The nanobody covers a mixed surface on an acetyltransferase from Coriobacteriia: a helical stretch rich in small and nonpolar residues, several strands bearing acidic side chains, and an adjoining loop.

Target sequence: MAFCVEDIELGDDTSLLAELVACWRASVEATHTFLTPDDIERIAGYVPGAIASVAHLTVCRDESDQVAGFIGVDGAMIEMLFIHPSLRGCGLGPLLLDHAISEHGVTLVDVNEQNEQAVGFYEHCGFEVFDRSATDAMGDPFPILHMHLPRQHEIATD

Starting nanobody: QLQLVESGGGLVQAGGSLRLSCTASGSFVRIGWFRQGPGKEREFVAYIRLFLGSIYYADSVKGRFTISRDNAKNTLYLQMNSLKSEDTAVYYCAARGDGSKDWNVWGKGTRVTVSS

A model of the two together, with the target as the first chain:
């Protein structure tokens, strides 16, 4: 199975935006079981604006030209990384993350603590928790782990 | 149309505290505080990402300043503790509106003066 990875300028492409939002929704419904349907609909109100606002948007498509996943980067921060659930386990997460690290200088990510799968993914890729917020910025009881990718010479050798 | 109105600036002695407020009218993906001291370039202070709810601080204020949000009032706060003379600046509330890749909405600013 071949996957195409491209940096994309979204512009006024409402069709692509709709595809990305659909990918986000499918992913979150499959992986964010700590969120209620009402939580998901509230967040969905922010998603199109958030996607359109990232500095670097990278999209992965499968051989049928369907969105398989995407990553949004702003500065050194991963703003979002979503993989379509039908394509999980195919190495797309590491592919998109490695692209963001190598091409856009990513070193930071925030993850809901309750999303154990995502925490495990970033830890496997070398990210380490360096701080924790007990609530999100809205004050809701969704703890956030702040993770960073240490520089090579800063990694402990002990 | 997203608009931002700051308040809470004033004169305070070193070591003191002050709380700034920013009321937003409209939607955004990021909102935060910047400041510009006398003869200096504008610099980042703190911001909130709405999508995940993450908070970021500049190194120079981390541990002394706290950003928070009141959802019901659509109001952003900056609690400034242990103030130093180098915190003297005009503080600006700023936001990234939906679809913008830049900080494209700015308040008029509120002046904070820290006296020794």
């Amino acid at each position: 199975m071949a996957f195409c990875v491209e940096d994309i300028e979204l512009g006024d492409d409402t069709s692509l935006l709709a595809e990305l939002v659909a990918c986000w929704r499918a992913s979150v419904e499959a992986t964010h079981t700590f969120l209620t349907p009402d939580d998901i609909e509230r967040i969905a109100g922010y998603v199109p604006g958030a996607i359109a606002s990232v500095a670097h948007l990278t999209v992965c498509r499968d051989e049928s030209d369907q969105v398989a996943g995407f990553i949004g980067v702003d500065g050194a921060m991963i703003e979002m990384l979503f993989i379509h659930p039908s394509l999980r386990g195919c190495g797309l997460g590491p592919l998109l993350l490695d692209h963001a690290i190598s091409e856009h200088g990513v070193t930071l990510v925030d993850v809901n603590e309750q999303n154990e799968q995502a925490v495990g993914f970033y830890e496997h890729c070398g990210f380490e928790v360096f701080d924790r917020s007990a609530t999100d910025a809205m004050g809701d009881p969704f703890p956030i782990l702040h993770m960073h990718l240490p520089r090579q010479h800063e990694i402990a050798t002990d | 149309q997203l608009q931002l109105v700051e308040s809470g600036g004033g004169l305070v002695q070193a070591g003191g505290s002050l709380r700034l407020s920013c009321t937003a009218s409209g939607s955004f993906v990021r909102i935060g505080w910047f400041r510009q001291g006398p003869g200096k370039e504008r610099e980042f202070v703190a911001y909130i990402r709405l999508f995940l709810g993450s908070i970021y601080y500049a190194d120079s204020v981390k541990g002394r300043f706290t950003i928070s949000r009141d959802n019901a009032k659509n109001t952003l706060y900056l609690q400034m503790n242990s103030l130093k003379s180098e915190d003297t600046a005009v503080y600006y509330c700023a936001a990234r509106g939906d679809g913008s890749k830049d900080w494209n909405v700015w308040g008029k600013g509120t002046r904070v003066t820290v006296s020794s």

On the target, the helical stretch runs from R42 to S53, the strands carry D74, E79 and D110, and the loop spans T135 to M138. Numbering is sequential along each chain and follows no antibody scheme. All structures and outcomes here are predictions, with no affinity measurements behind them. Each variant makes one mutation in the incumbent, the best nanobody so far, and is compared with it.

## Variant 1: L50M

L50M, in CDR2, ranks better and becomes the incumbent. Leucine only grazes target Y46, whereas methionine packs against it, perhaps because the longer, unbranched side chain reaches the ring more easily. Binder D98 also gains contact with target G49.

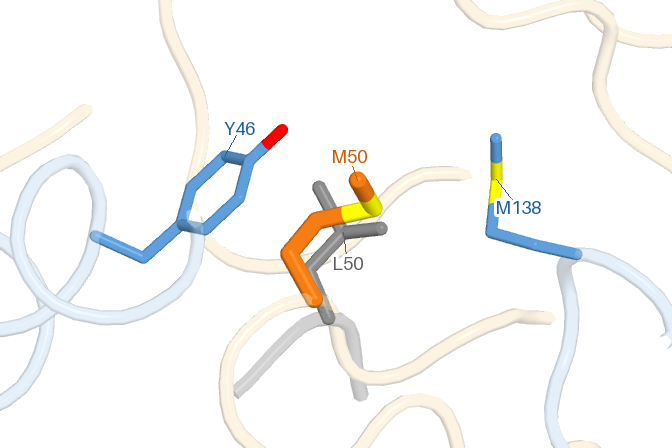
L50M near target Y46 and M138, with the old side chain in gray, the new one in orange and target residues in blue. These views use one predicted model apiece and draw its polar contacts as dashes; the text counts only contacts that most of the models share.

## Variant 2: K101I

K101I, in CDR3, is inferior by the score. Lysine hydrogen bonds to the backbone of target A52 and V54, while isoleucine merely brushes target S53 and A55. The loss of a side-chain donor is the likely cost.

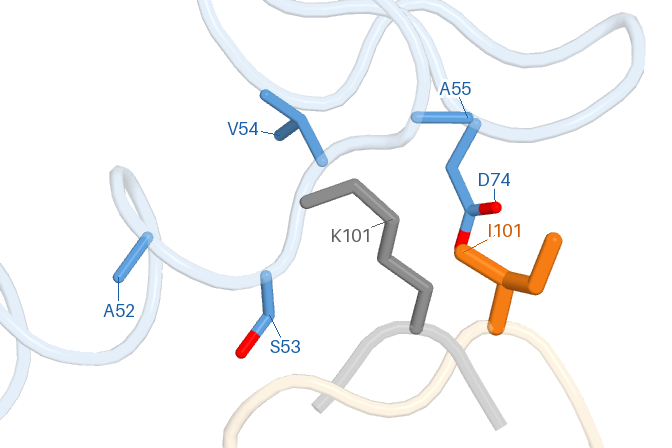
K101I beside target A52 to A55 and D74.

## Variant 3: K101E

K101E comes out behind in the prediction, so lysine stays. Glutamate cannot donate the hydrogen bonds that lysine makes to the target backbone, which may explain the result, although the variant cannot be placed reliably.

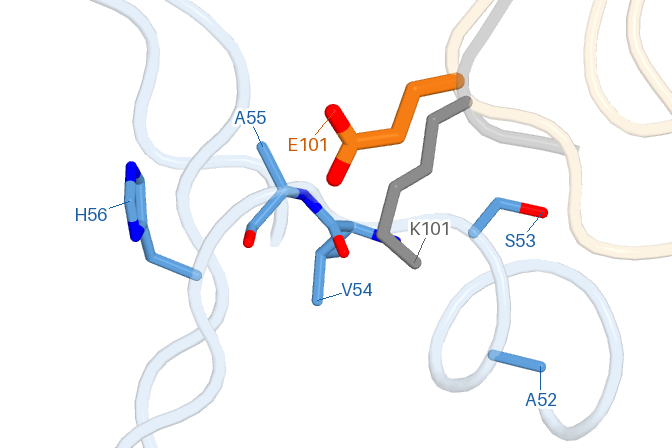
K101E laid onto the incumbent's pose, beside target A52 to H56.

## Variant 4: V29L

V29L, in CDR1, is predicted to destabilize the complex and is dropped. Valine rests on target G49; leucine instead reaches target A50, S53, V54 and D74. New contacts appear elsewhere, including a hydrogen bond from binder N71 to target Y46, but binder F51, K62 and D98 lose their respective contacts with target I43, D131 and G49. The extra bulk seems to shift the fit across the interface.

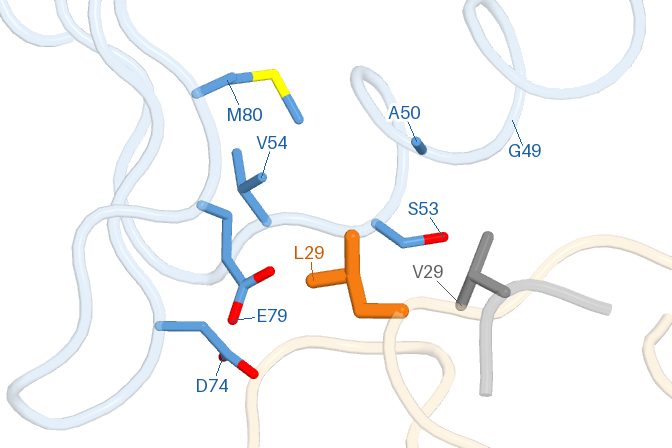
V29L among target residues including G49, A50, S53, V54 and D74.

## Variant 5: I55M

With I55M, the nanobody is superior by the score, and the mutation is carried forward. Isoleucine at this CDR2 position touches target A137 alone, while methionine lies against both D136 and A137, so broader coverage of the loop plausibly helps. Meanwhile, target S53 gains packing from binder V29 and loses a hydrogen bond with the backbone of binder S100.

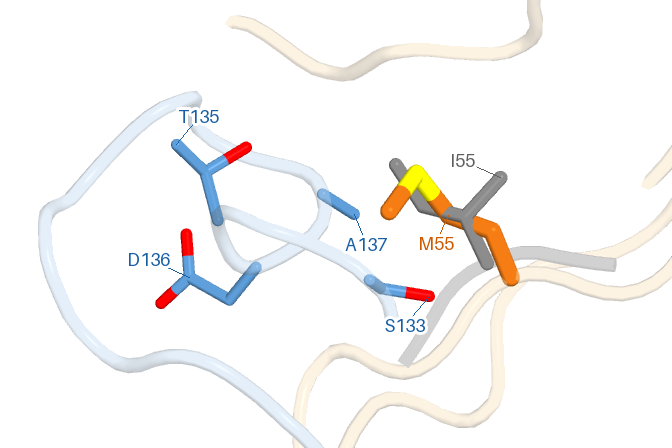
I55M with target S133, T135, D136 and A137.

## Variant 6: L52G

L52G ranks about level with the incumbent, which stays in place. Leucine sits against target D110 and I144, and glycine retains only a faint contact with I144. That packing appears dispensable, or glycine's flexibility may offset its loss.

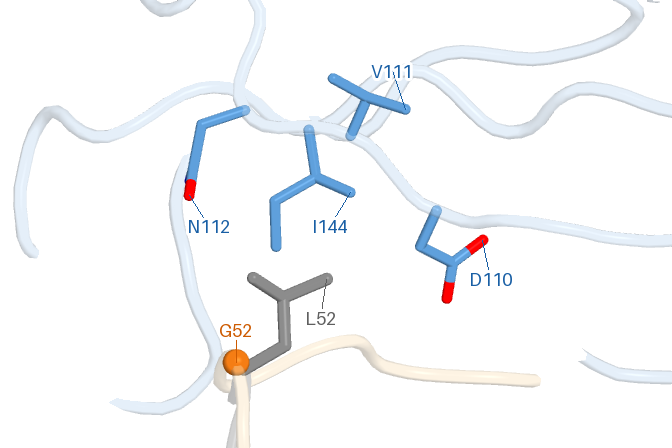
L52G near target D110, V111, N112 and I144.

## Variant 7: S54K

S54K ranks far worse and is discarded. The small CDR2 serine fits against target I144, and the lysine variant has no dependable pose. Lysine may be too long for the space, even with acidic target D110 nearby, but there are no contacts to confirm this.

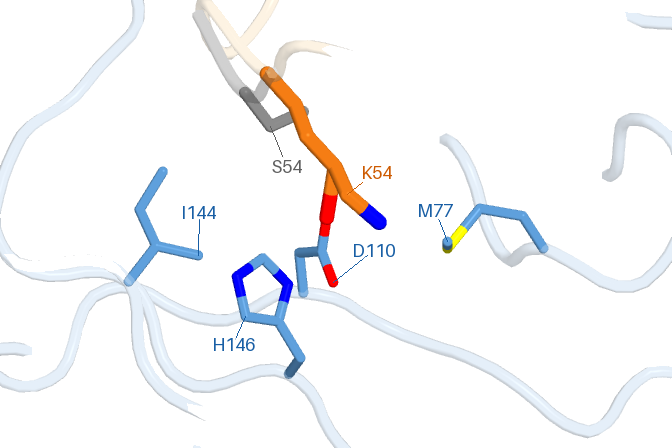
S54K with target M77, D110, I144 and H146.

## Variant 8: G99T

The prediction is essentially unchanged by G99T, and CDR3 keeps its glycine. The glycine backbone hydrogen bonds to target S53, whereas threonine just skims target A52. Binder K101 takes over from V29 in packing against target S53, suggesting that this edge can rearrange at little cost.

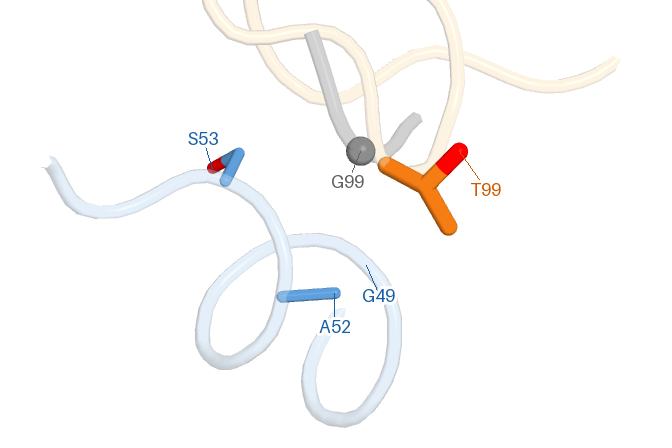
G99T next to target G49, A52 and S53.

## Variant 9: M55N

M55N is predicted to destabilize the complex greatly, so methionine stays. Packing against target D136 and A137 dwindles to a marginal contact with A137, and binder R69 loses its backbone-to-backbone hydrogen bond with that residue. A short, polar side chain probably holds this target loop less well.

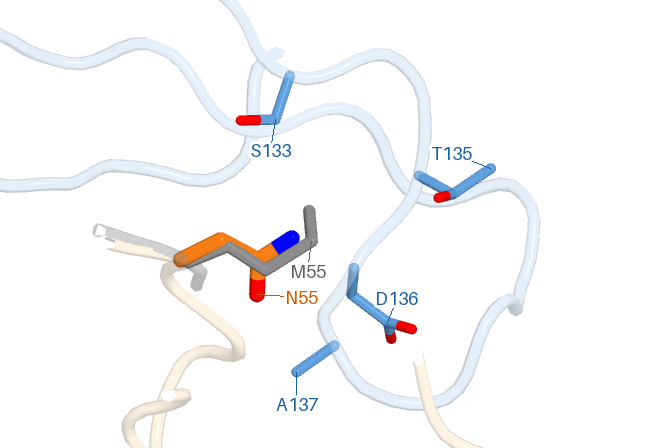
M55N facing target S133 and T135 to A137.

## Variant 10: L52D

L52D is inferior by the score and is not kept. Aspartate gives up leucine's packing against target D110 and I144, making only glancing contact with D136 and I144. Among other shifts, binder R49 loses its salt bridge to target D110. Since glycine is tolerated here, negative charge near the target's acids is a likelier cause than lost packing.

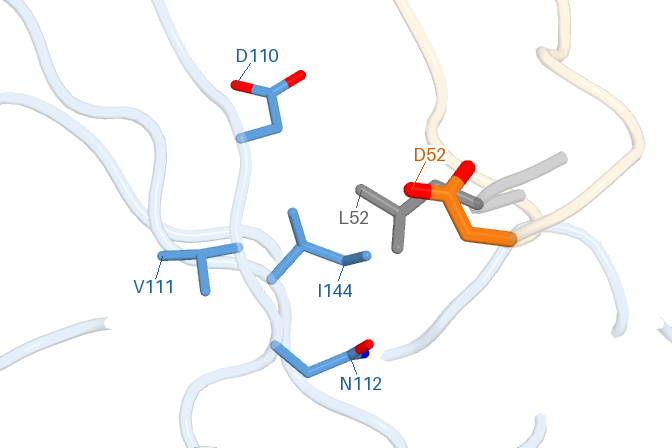
L52D near target D110 to N112 and I144.

## Variant 11: R30V

R30V comes out about even, leaving the incumbent as it is. The CDR1 arginine forms salt bridges with target D74 and E79, while valine makes no lasting contact. Binder R49 gains a salt bridge to target D74, though it loses the one to D110 and its hydrogen bond to the E79 backbone. The acidic patch seems to accept more than one arrangement of partners.

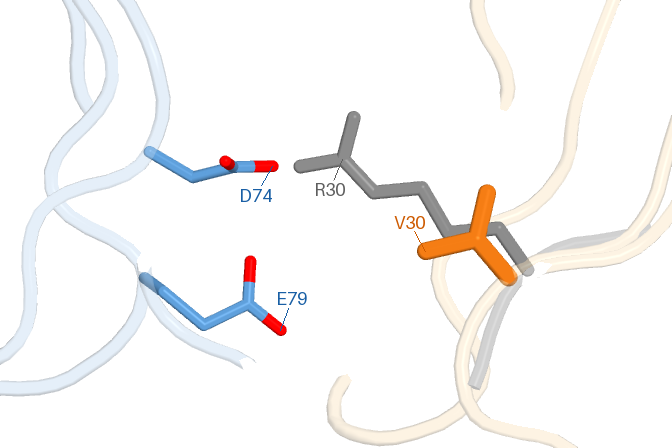
R30V opposite target D74 and E79.

## Variant 12: D98N

D98N ranks neither better nor worse and is not adopted. Aspartate and asparagine are similar in shape and both lie against target G49, so charge appears unimportant at this CDR3 position.

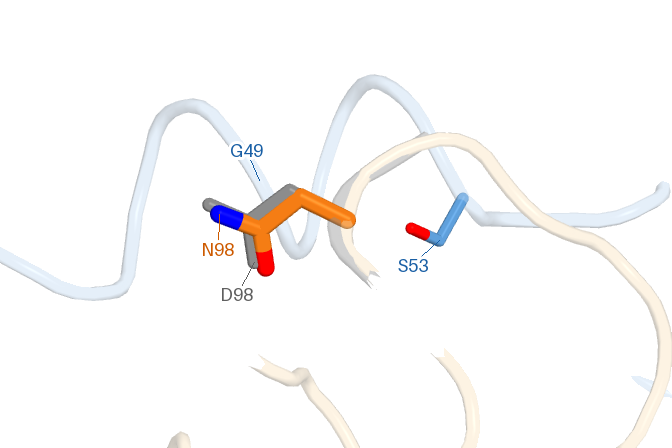
D98N beside target G49 and S53.

## Variant 13: F28N

F28N falls far behind in the prediction and is dropped. Phenylalanine hardly reaches target Y46, and the variant's placement is uncertain, so the contacts do not explain so large a loss. The ring may support the shape of CDR1 instead.

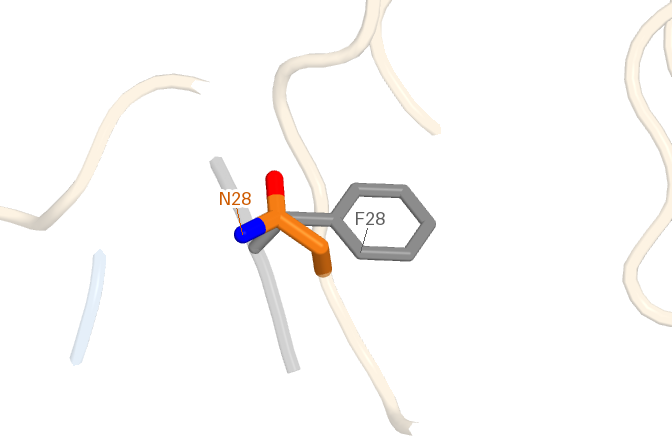
F28N laid onto the incumbent's pose, with no target residue close enough to draw.

## Variant 14: I48V

I48V is roughly equivalent by the score, and isoleucine remains. Both branched side chains pack against target A137, so the extra carbon of isoleucine seems to add little.

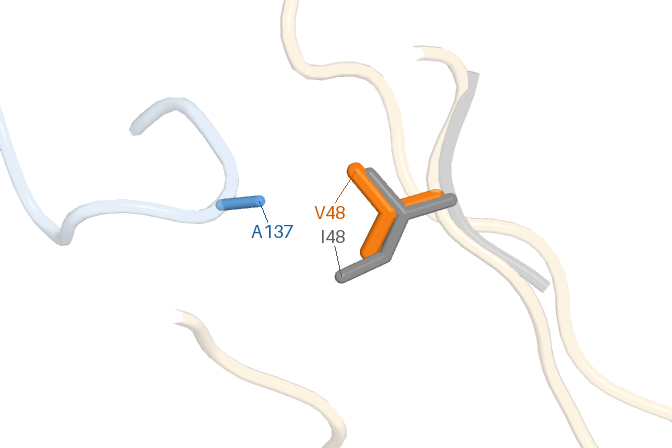
I48V next to target A137.

## Variant 15: F51L

F51L is predicted to stabilize the complex and joins the incumbent. Phenylalanine in this CDR2 position contacts target I43, V47, A50 and F82. Leucine keeps V47 and A50, gives up I43 and F82, and adds Y46. The smaller aliphatic side chain may fit the helix face more comfortably than a rigid ring.

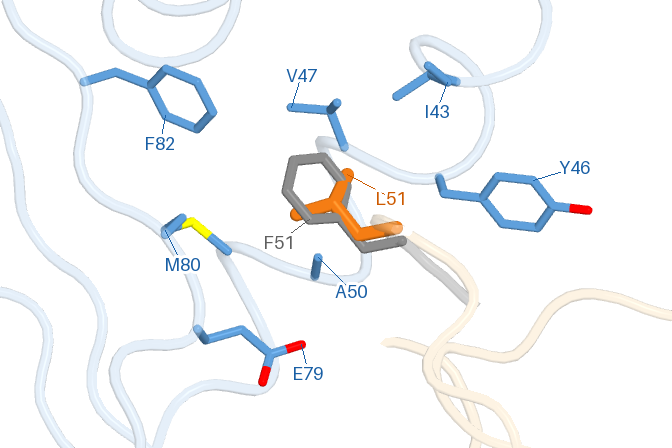
F51L among target residues including I43, Y46, V47, A50 and F82.

## Variant 16: M55I

M55I, a return to the starting residue, ranks worse and is not kept. Isoleucine holds on to target A137 but loses D136. Binder S54 also leaves target I144, and binder R96 loses its hydrogen bond to the target S53 backbone. As in variant 5, methionine's reach seems to matter.

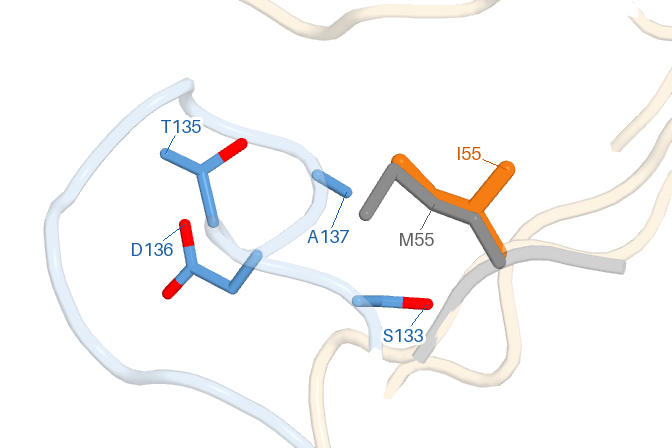
M55I alongside target S133, T135, D136 and A137.

## Variant 17: R30N

R30N leaves the ranking about the same, and arginine is retained. Asparagine finds no consistent partner to replace the salt bridges with target D74 and E79, while binder K101 gains packing against target V54. Together with R30V, this suggests those bridges bring little net benefit.

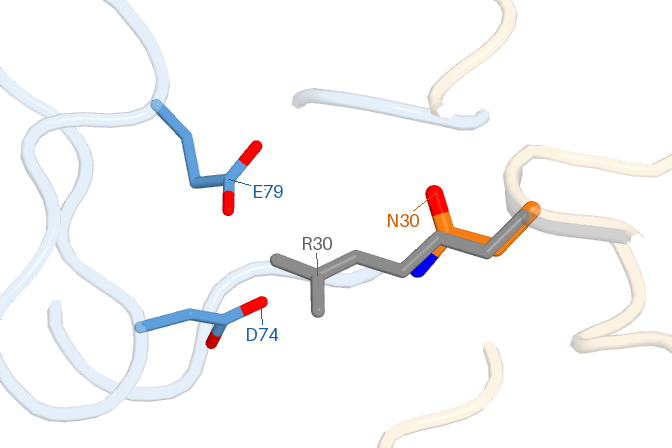
R30N across from target D74 and E79.

## The final design

The best design combines L50M, F51L and I55M, and it ranks far better than the start, with a confidently predicted interface.

Final nanobody: QLQLVESGGGLVQAGGSLRLSCTASGSFVRIGWFRQGPGKEREFVAYIRMLLGSMYYADSVKGRFTISRDNAKNTLYLQMNSLKSEDTAVYYCAARGDGSKDWNVWGKGTRVTVSS

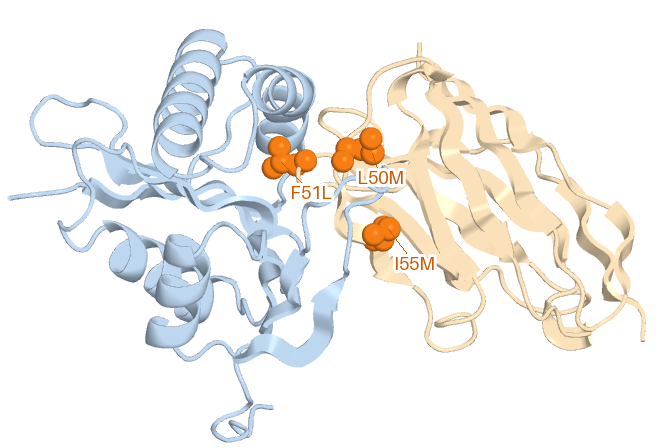
The whole final complex, with the target in pale blue, the binder in pale orange and side chains that differ from the start as orange spheres.

## What this target wants

The predictions favor well-fitted nonpolar side chains on the target's helix and loop. Binder M50 and L51 cover target Y46, V47 and A50, with compact binder V29 beside target G49. Long, flexible binder M55 covers target D136 and A137, and the backbones of binder G53 and R69 hydrogen bond to the same loop. The predictions also favor keeping binder S54 small and F28 in place, though each rests on a single substitution with an uncertain pose.

Among polar contacts, a donor such as lysine is preferred at binder position 101, where it reaches the target backbone. Binder R49, Y56 and R96 engage the acidic strands, but no variant tests them. Binder positions 30, 48, 98 and 99 tolerate the mutations tried, and 52 tolerates glycine.

In the binder, the predictions argue against extra bulk at 29, negative charge at 52, lysine at 54, shorter side chains at 55, asparagine at 28, and isoleucine or glutamate at 101.